Q: What is the target, and where is the site?

A: It is a TusE/DsrC/DsvC family sulfur relay protein from Thiofilum, or possibly one domain of it. The site combines charged helical patches, a central loop and a largely hydrophobic C-terminal tail. Structures and outcomes here are all computed, with no measured affinities behind them.

Q: These are the starting sequences.

Target: MPSILQTVKRDNEGYLLNPDDWSETLMEQLATEQALVLSAEQRSIVLFIREYYEANATVPEARKLLKYMREQWGEDKGTRKYLYQLFPHGYAQQACKMAGMRKPLKLMLDV

Binder, an 87-residue minibinder: SEELKIQFERANDQFLFLLEENGFSNKHRLLAIDIHDEVEKEEPGSSFEKQINAMKKKVKKAEKKGKISEKQAKLMIKMLDKILKNN

A model of the two together, with the target as the first chain:
Amino acid sequence: MPSILQTVKRDNEGYLLNPDDWSETLMEQLATEQALVLSAEQRSIVLFIREYYEANATVPEARKLLKYMREQWGEDKGTRKYLYQLFPHGYAQQACKMAGMRKPLKLMLDV
Amino acid sequence: SEELKIQFERANDQFLFLLEENGFSNKHRLLAIDIHDEVEKEEPGSSFEKQINAMKKKVKKAEKKGKISEKQAKLMIKMLDKILKNN
């Protein structure tokens, strides 16, 4: 199956090197790479991260995403547990990557 | 205070990210959320250092109960120590 993923520059973990290469078509192909068809709620989260980035030039903190989730779906679904149930392989590796972000290095600490 | 609550939440978000980057599964991330919530409930108003140390104790308890391996527990504690130093 031909994909536009081969035409964009990505790091060794598959994050886009240039967030401006992102499109909704690319979002769906990144999800398919992980064997995922985005549900309405998963899609809403990825698009929120993208819109936040386009407005603020940064990836939102989880606290801001959880507020958005609470506003959309209520208190029971605006939790870190619900977020990690929607993206069980990781907020960064799934949601941020599918939003066309670079790897979010500001959250990293050396271990 | 509200500042301490936000600091502790952000620390747990850093912990969750480190678990993701070091190959831990979703069950470990969900465990970390549970541990954070337990400490927040049990230790309201405690200092950041006391809250992180309480999380470390619960990680050791989870290891003794067989929920995580000894190697996993050591890595999780190292991550929490690093988080404490950076905040």
């Amino acid at each position: 199956m031909p994909s536009i993923l081969q035409t964009v520059k990505r790091d060794n973990e598959g994050y886009l090197l240039n967030p401006d290469d992102w499109s909704e078509t690319l979002m769906e192909q990144l999800a398919t790479e992980q064997a995922l068809v985005l549900s309405a709620e998963q899609r809403s989260i990825v698009l929120f991260i993208r819109e936040y980035y386009e407005a603020n030039a940064t990836v939102p903190e989880a606290r801001k995403l959880l507020k958005y989730m609470r506003e959309q779906w209520g208190e029971d679904k605006g939790t870190r547990k619900y977020l990690y149930q929607l993206f069980p392989h990781g907020y960064a590796q799934q949601a941020c990557k599918m939003a066309g972000m670079r790897k979010p290095l500001k959250l990293m600490l050396d271990v | 205070s509200e500042e301490l609550k936000i600091q502790f939440e952000r620390a747990n978000d850093q912990f969750l990210f480190l678990l993701e980057e070091n190959g831990f599964s979703n069950k470990h991330r969900l465990l970390a959320i549970d541990i954070h919530d337990e400490v927040e409930k049990e230790e309201p108003g405690s200092s950041f250092e006391k809250q992180i140390n309480a999380m470390k104790k619960k990680v050791k308890k989870a290891e003794k109960k067989g929920k995580i391996s000894e190697k996993q527990a050591k890595l999780m504690i190292k991550m929490l120590d690093k988080i404490l130093k950076n905040n």

A: Every swap is in the binder. Each mutant is made from and compared with the best design so far, the incumbent.

Q: E20, in helix 1, hydrogen-bonds to the backbone of target Y91, A92 and Q93. K82, in helix 4, rests on target L109 and D110. Do E20K and K82R reduce the binder's hold?

A: Yes, the predicted hold is greatly reduced, and the mutant cannot be placed reliably. Lysine cannot accept hydrogen bonds from backbone amides as glutamate can, a plausible cause, though K82R may contribute.

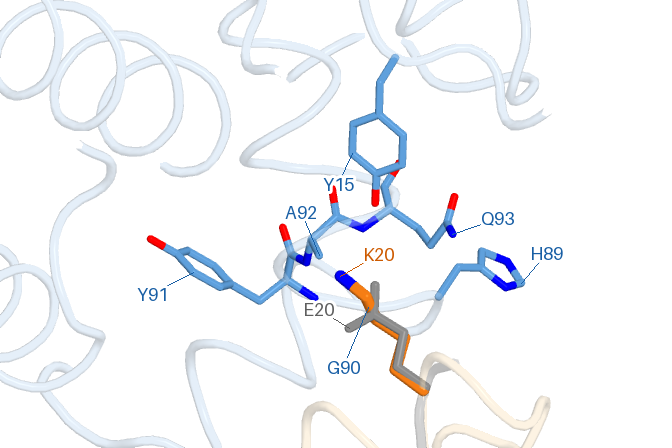
E20K overlaid on the earlier pose near target Y91, A92 and Q93, with the old side chain gray, the new one orange and target residues blue. Dashes in these pictures mark polar contacts in a single prediction; the description keeps to bonds found in a majority of the models.

Q: In helix 1, I6 grazes target R63 and L16 lies against target Y84. Can I6G with L16E be regarded as beneficial?

A: No, the pair is predicted to be very detrimental, leaving no dependable binding arrangement. Glycine may loosen the helix, while glutamate puts charge where leucine covered an aromatic ring.

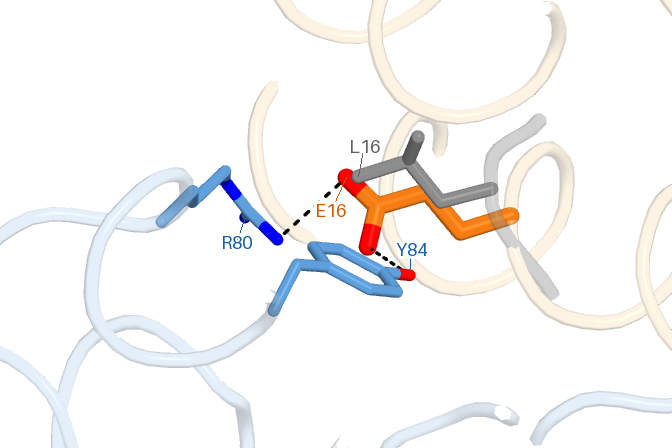
L16E beside target R80 and Y84.

Q: E9, in helix 1, brushes target R63 and R80, and K82 meets the target's tail. How is binding affected by E9L and K82H?

A: Very negatively, in the prediction. L9 just reaches target R80, and H82 has no lasting contact. Losing lysine's reach and charge near target D110 may matter, but the swaps aren't separated.

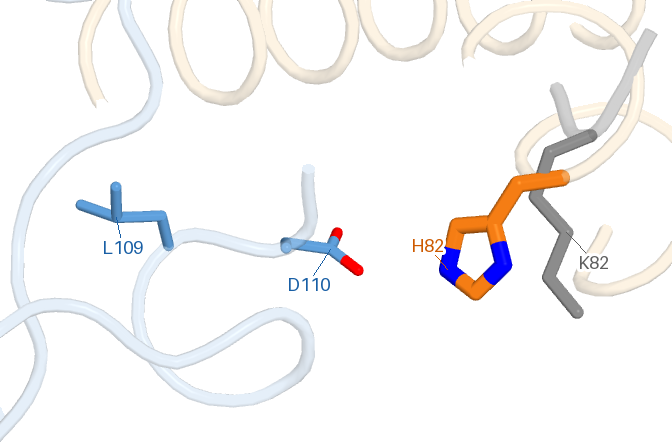
K82H with target L109 and D110.

Q: E20 grips the target's central loop, while K78 in helix 4 skims target V111. Do E20Q and K78L strengthen or weaken the complex?

A: Neither, by prediction, so the incumbent stays. Q20 lies against target H89 and Q93 and bonds to the H89 backbone, while L78 makes no consistent contact. A neutral hydrogen-bonding side chain seems workable at 20.

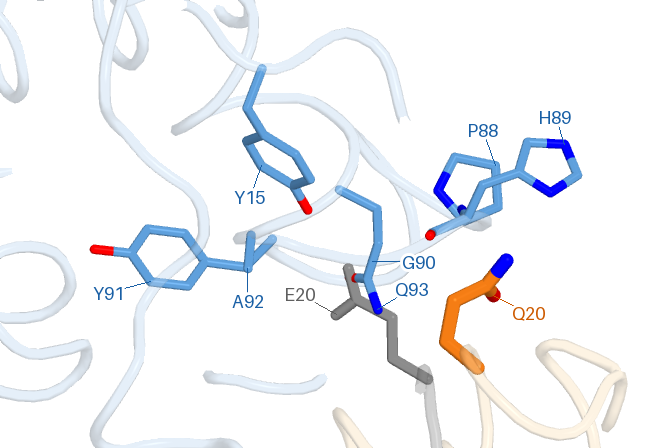
E20Q by target H89 through Q93.

Q: F17, in helix 1, nestles among target A92, P104, L107 and M108, while E9 lightly touches two target arginines. Do E9R and F17H reduce the hold?

A: Yes, the computed hold falls sharply, and no trustworthy placement emerges. Histidine may be too polar for that hydrophobic pocket, and R9 could be repelled by the arginines.

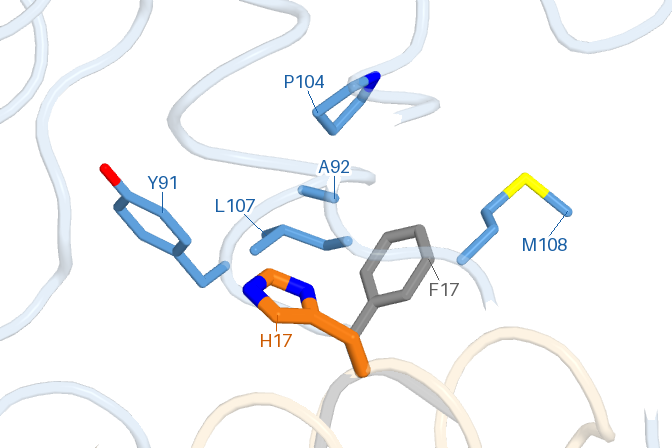
F17H overlaid on the earlier pose among target A92, P104, L107 and M108.

Q: F17 fills that pocket, and R29 in helix 2 lies on target Y84 and bonds to the target's P88 backbone. Are F17N and R29N beneficial?

A: No, they are predicted to be detrimental. N29 keeps both contacts, but N17 only grazes target A92. The vacated pocket is the likelier cause, although neither swap is tested alone.

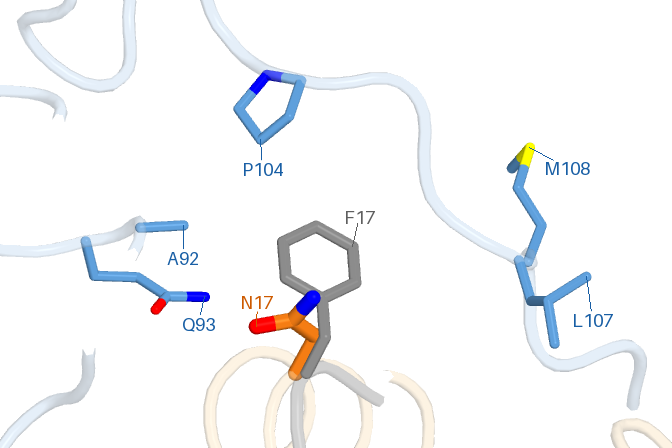
F17N with target A92, P104, L107 and M108.

Q: L18, in helix 1, sits against target L109 and V111. How does L18M affect binding?

A: Hardly at all, the prediction says, and it isn't kept. M18 only brushes target L109, D110 and V111, suggesting that leucine's snug contact is dispensable.

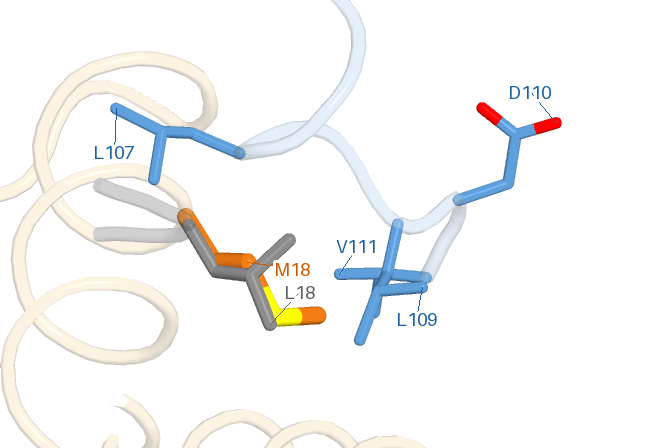
L18M near target L109, D110 and V111.

Q: E21, in helix 1, forms a salt bridge with target K103 but lies near the like-charged target E13. Does E21N strengthen or weaken the complex?

A: It is predicted to do neither, and the incumbent stands. N21 hydrogen-bonds to target Q93 and K103. Losing an attraction and a repulsion together may roughly cancel.

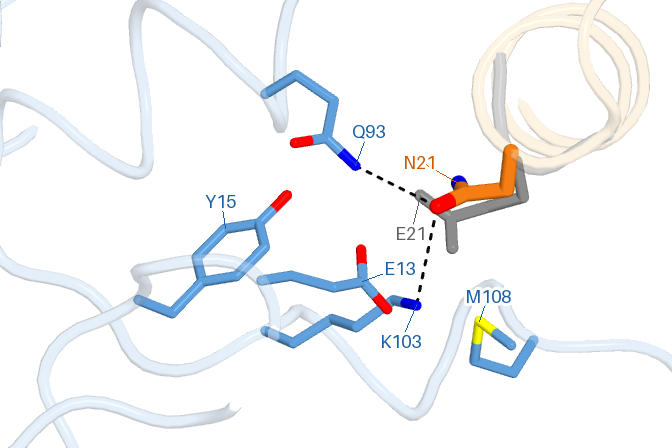
E21N among target E13, Q93 and K103.

Q: Back at L18, against target L109 and V111, does L18V reduce the hold?

A: No, the modelled hold becomes firmer, and this mutant is the new incumbent. V18 keeps target L109, while binder Q14 now lies against target L107 and bonds to its backbone. The shorter side chain may let the tail settle closer to helix 1.

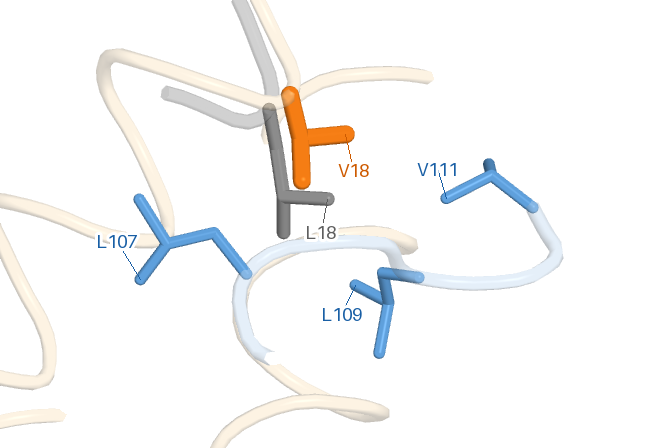
L18V with target L107, L109 and V111.

Q: G23, in a binder loop, has no regular target contact. N26, in helix 2, bonds to the backbone of target Y84 and touches target P88. Are G23H and N26Q beneficial?

A: No, they are computed to be highly detrimental. Q26 preserves both contacts and H23 adds none, but binder Q14 loses target L107. The loop may need glycine's freedom to turn.

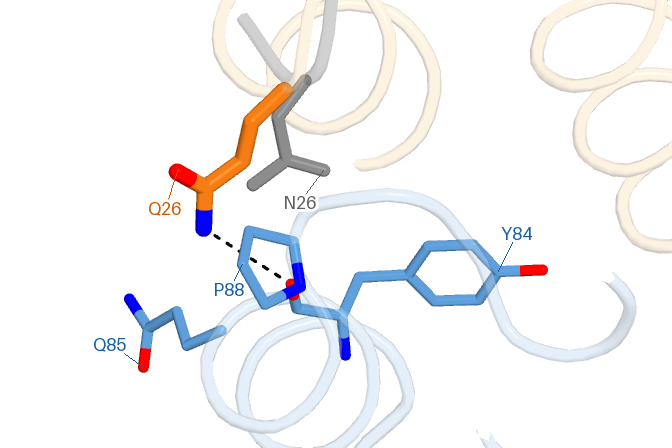
N26Q beside target Y84, Q85 and P88.

Q: E21 now bonds to target Q93 as well as K103, and K60 in helix 3 has no stable partner on the target. How do E21N and K60R affect binding?

A: Little changes in the prediction, so neither is kept. N21 bonds to target K103, and R60 stays out of the interface. The salt bridge again looks optional.

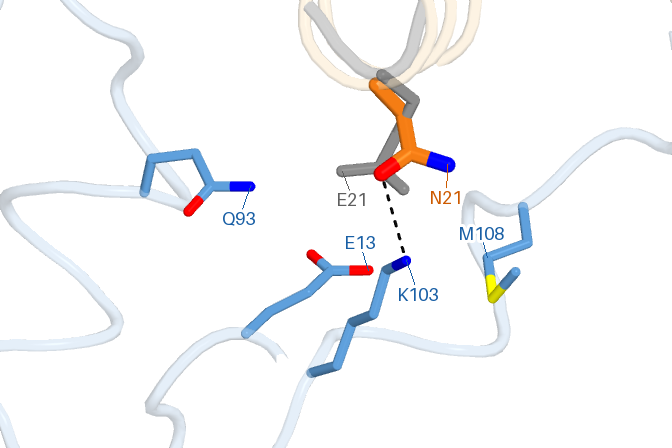
E21N with target E13, Q93 and K103.

Q: E9 skims target R63 and R80, and L30 in helix 2 leans on target K81. Do E9A and L30I strengthen or weaken the complex?

A: Neither, as modelled, and the incumbent remains. A9 grazes target R80, and I30 still meets target K81. Isoleucine probably covers the lysine's hydrocarbon stem much as leucine does.

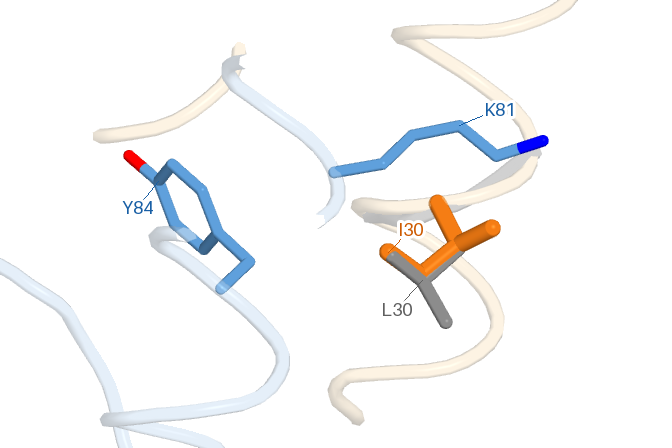
L30I beside target K81 and Y84.

Q: E20 touches target G90 and bonds to the target's Q93 backbone, while R29 engages target Y84 and P88. Do E20V and R29T reduce the hold?

A: Yes, the predicted hold is far weaker, and where the mutant sits is uncertain. Valine's side chain cannot hydrogen-bond to the loop, and threonine may fall short of target P88. Both also favor helices less than the residues they replace.

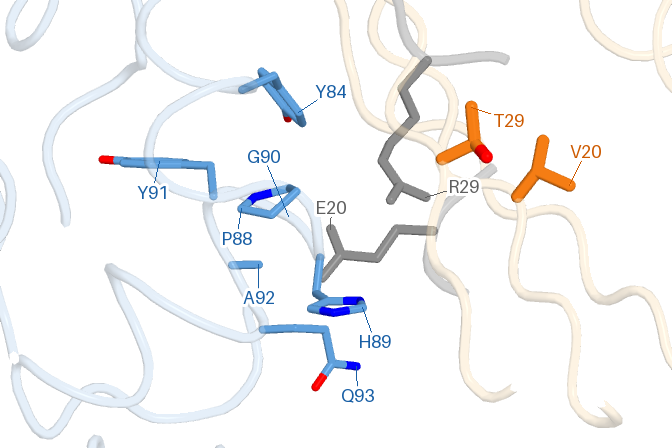
E20V and R29T overlaid on the earlier pose near target Y84, P88, G90 and Q93.

Q: F8, in helix 1, makes no sustained target contact. Is F8M beneficial?

A: No, it is predicted to be inconsequential and isn't kept. M8 also stays clear of the target, which probably explains the indifference.

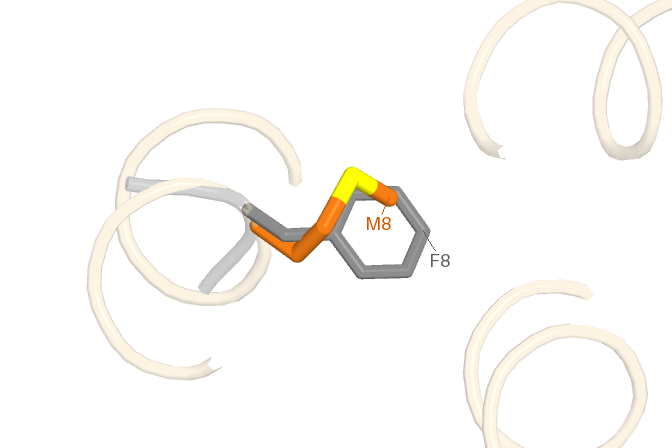
F8M, with no target residue near enough to draw.

Q: N26 contacts target Y84 and P88, and N86 in helix 4 just reaches target L109. How is binding affected by N26Q and N86H?

A: Positively, according to the prediction, and this becomes the incumbent. Both new residues keep the old contacts, so these don't explain the gain, and neither swap can take sole credit. Elsewhere, binder F17 gains packing and a backbone hydrogen bond with target Q93, while E20 shifts its bond to target H89. Since Q26 is accommodated here, G23H looks likelier to have caused the earlier setback.

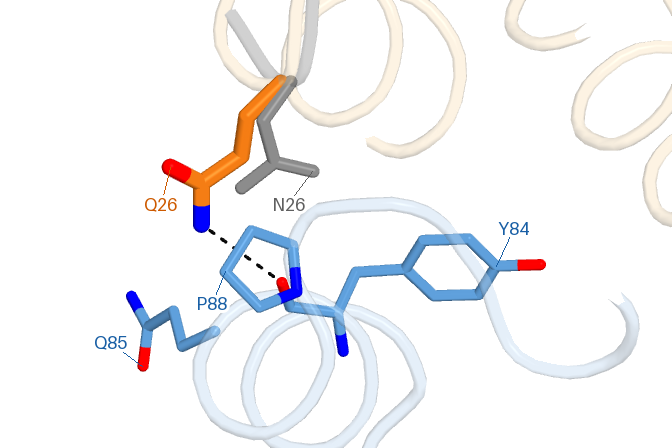
N26Q with target Y84, Q85 and P88.

Q: E21 bonds to target Q93 and K103, and its helix 1 neighbor N22 brushes target V111. Do E21N and N22R strengthen or weaken the complex?

A: They are predicted to weaken it greatly. N21 bonds to target K103 and R22 to the target's V111 backbone, but binder Q14 and F17 lose their bonds to target L107 and Q93. E21N was tolerated before, so suspicion falls on R22, which may pull the tail out of position.

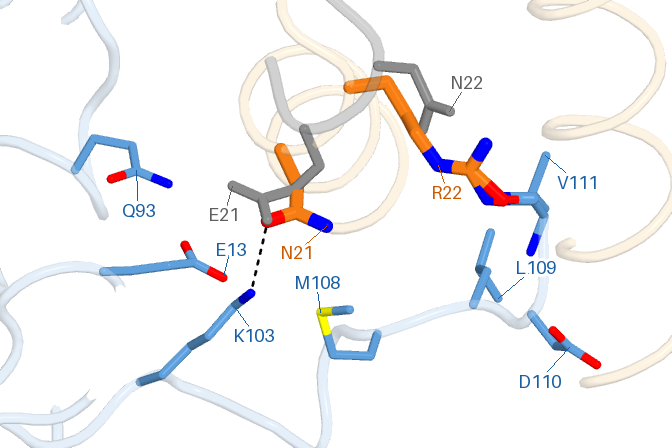
E21N and N22R with target Q93, K103 and V111.

Q: I6 now rests on target R63, and L30 on target K81. Do I6L and L30V reduce the hold?

A: Yes, the computed hold drops steeply. Both contacts persist, and binder E9 gains a salt bridge with target R80, but Q14 and F17 again lose those hydrogen bonds. The binder may shift slightly, though the local contacts don't show why.

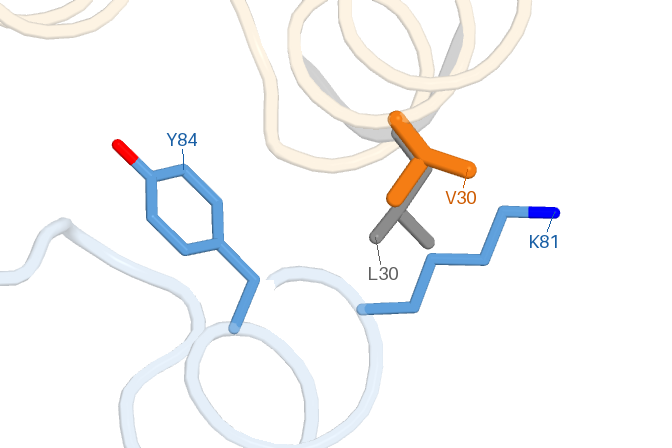
L30V beside target K81 and Y84.

Q: Which design comes out best?

A: The one carrying L18V, N26Q and N86H. Its predicted binding is far better than the starting design's, and its interface is modelled with confidence.

Final binder: SEELKIQFERANDQFLFVLEENGFSQKHRLLAIDIHDEVEKEEPGSSFEKQINAMKKKVKKAEKKGKISEKQAKLMIKMLDKILKHN

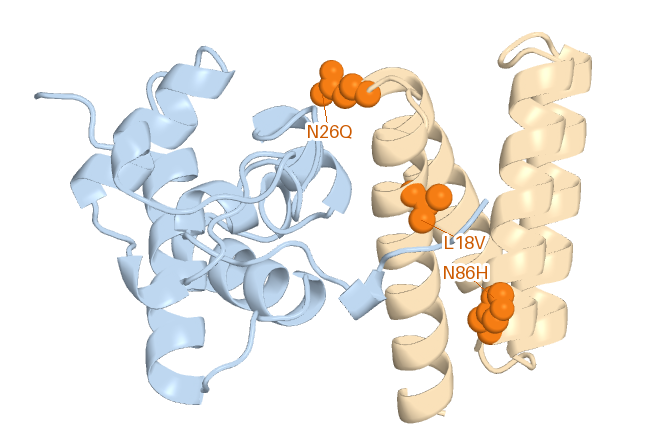
The final complex, with the target pale blue, the binder pale orange and side chains changed from the start as orange spheres.

Q: What does this target want from a binder?

A: The predictions favor a large hydrophobic residue at binder position 17, in the pocket of target A92, P104, L107 and M108. They favor compact valine at 18, with Q14 reaching target L107, and a hydrogen-bond acceptor, glutamate or glutamine, at 20 against the central loop. Glutamate and asparagine both serve at 21, and Q26 and H86 are favored as a pair.

Around that center, binder L16 and R29 cover target Y84, leucine or isoleucine at 30 meets target K81, and M79, K82 and I83 line the tail. Binder R10, D13 and D34 pair with target E61, R80 and K81, although those salt bridges go untested.

The predictions argue against polar residues at 17, charge at 16, lysine or valine at 20, arginine at 22, and replacing I6, G23 or K82. All these warnings come from paired swaps, so individual blame remains an inference.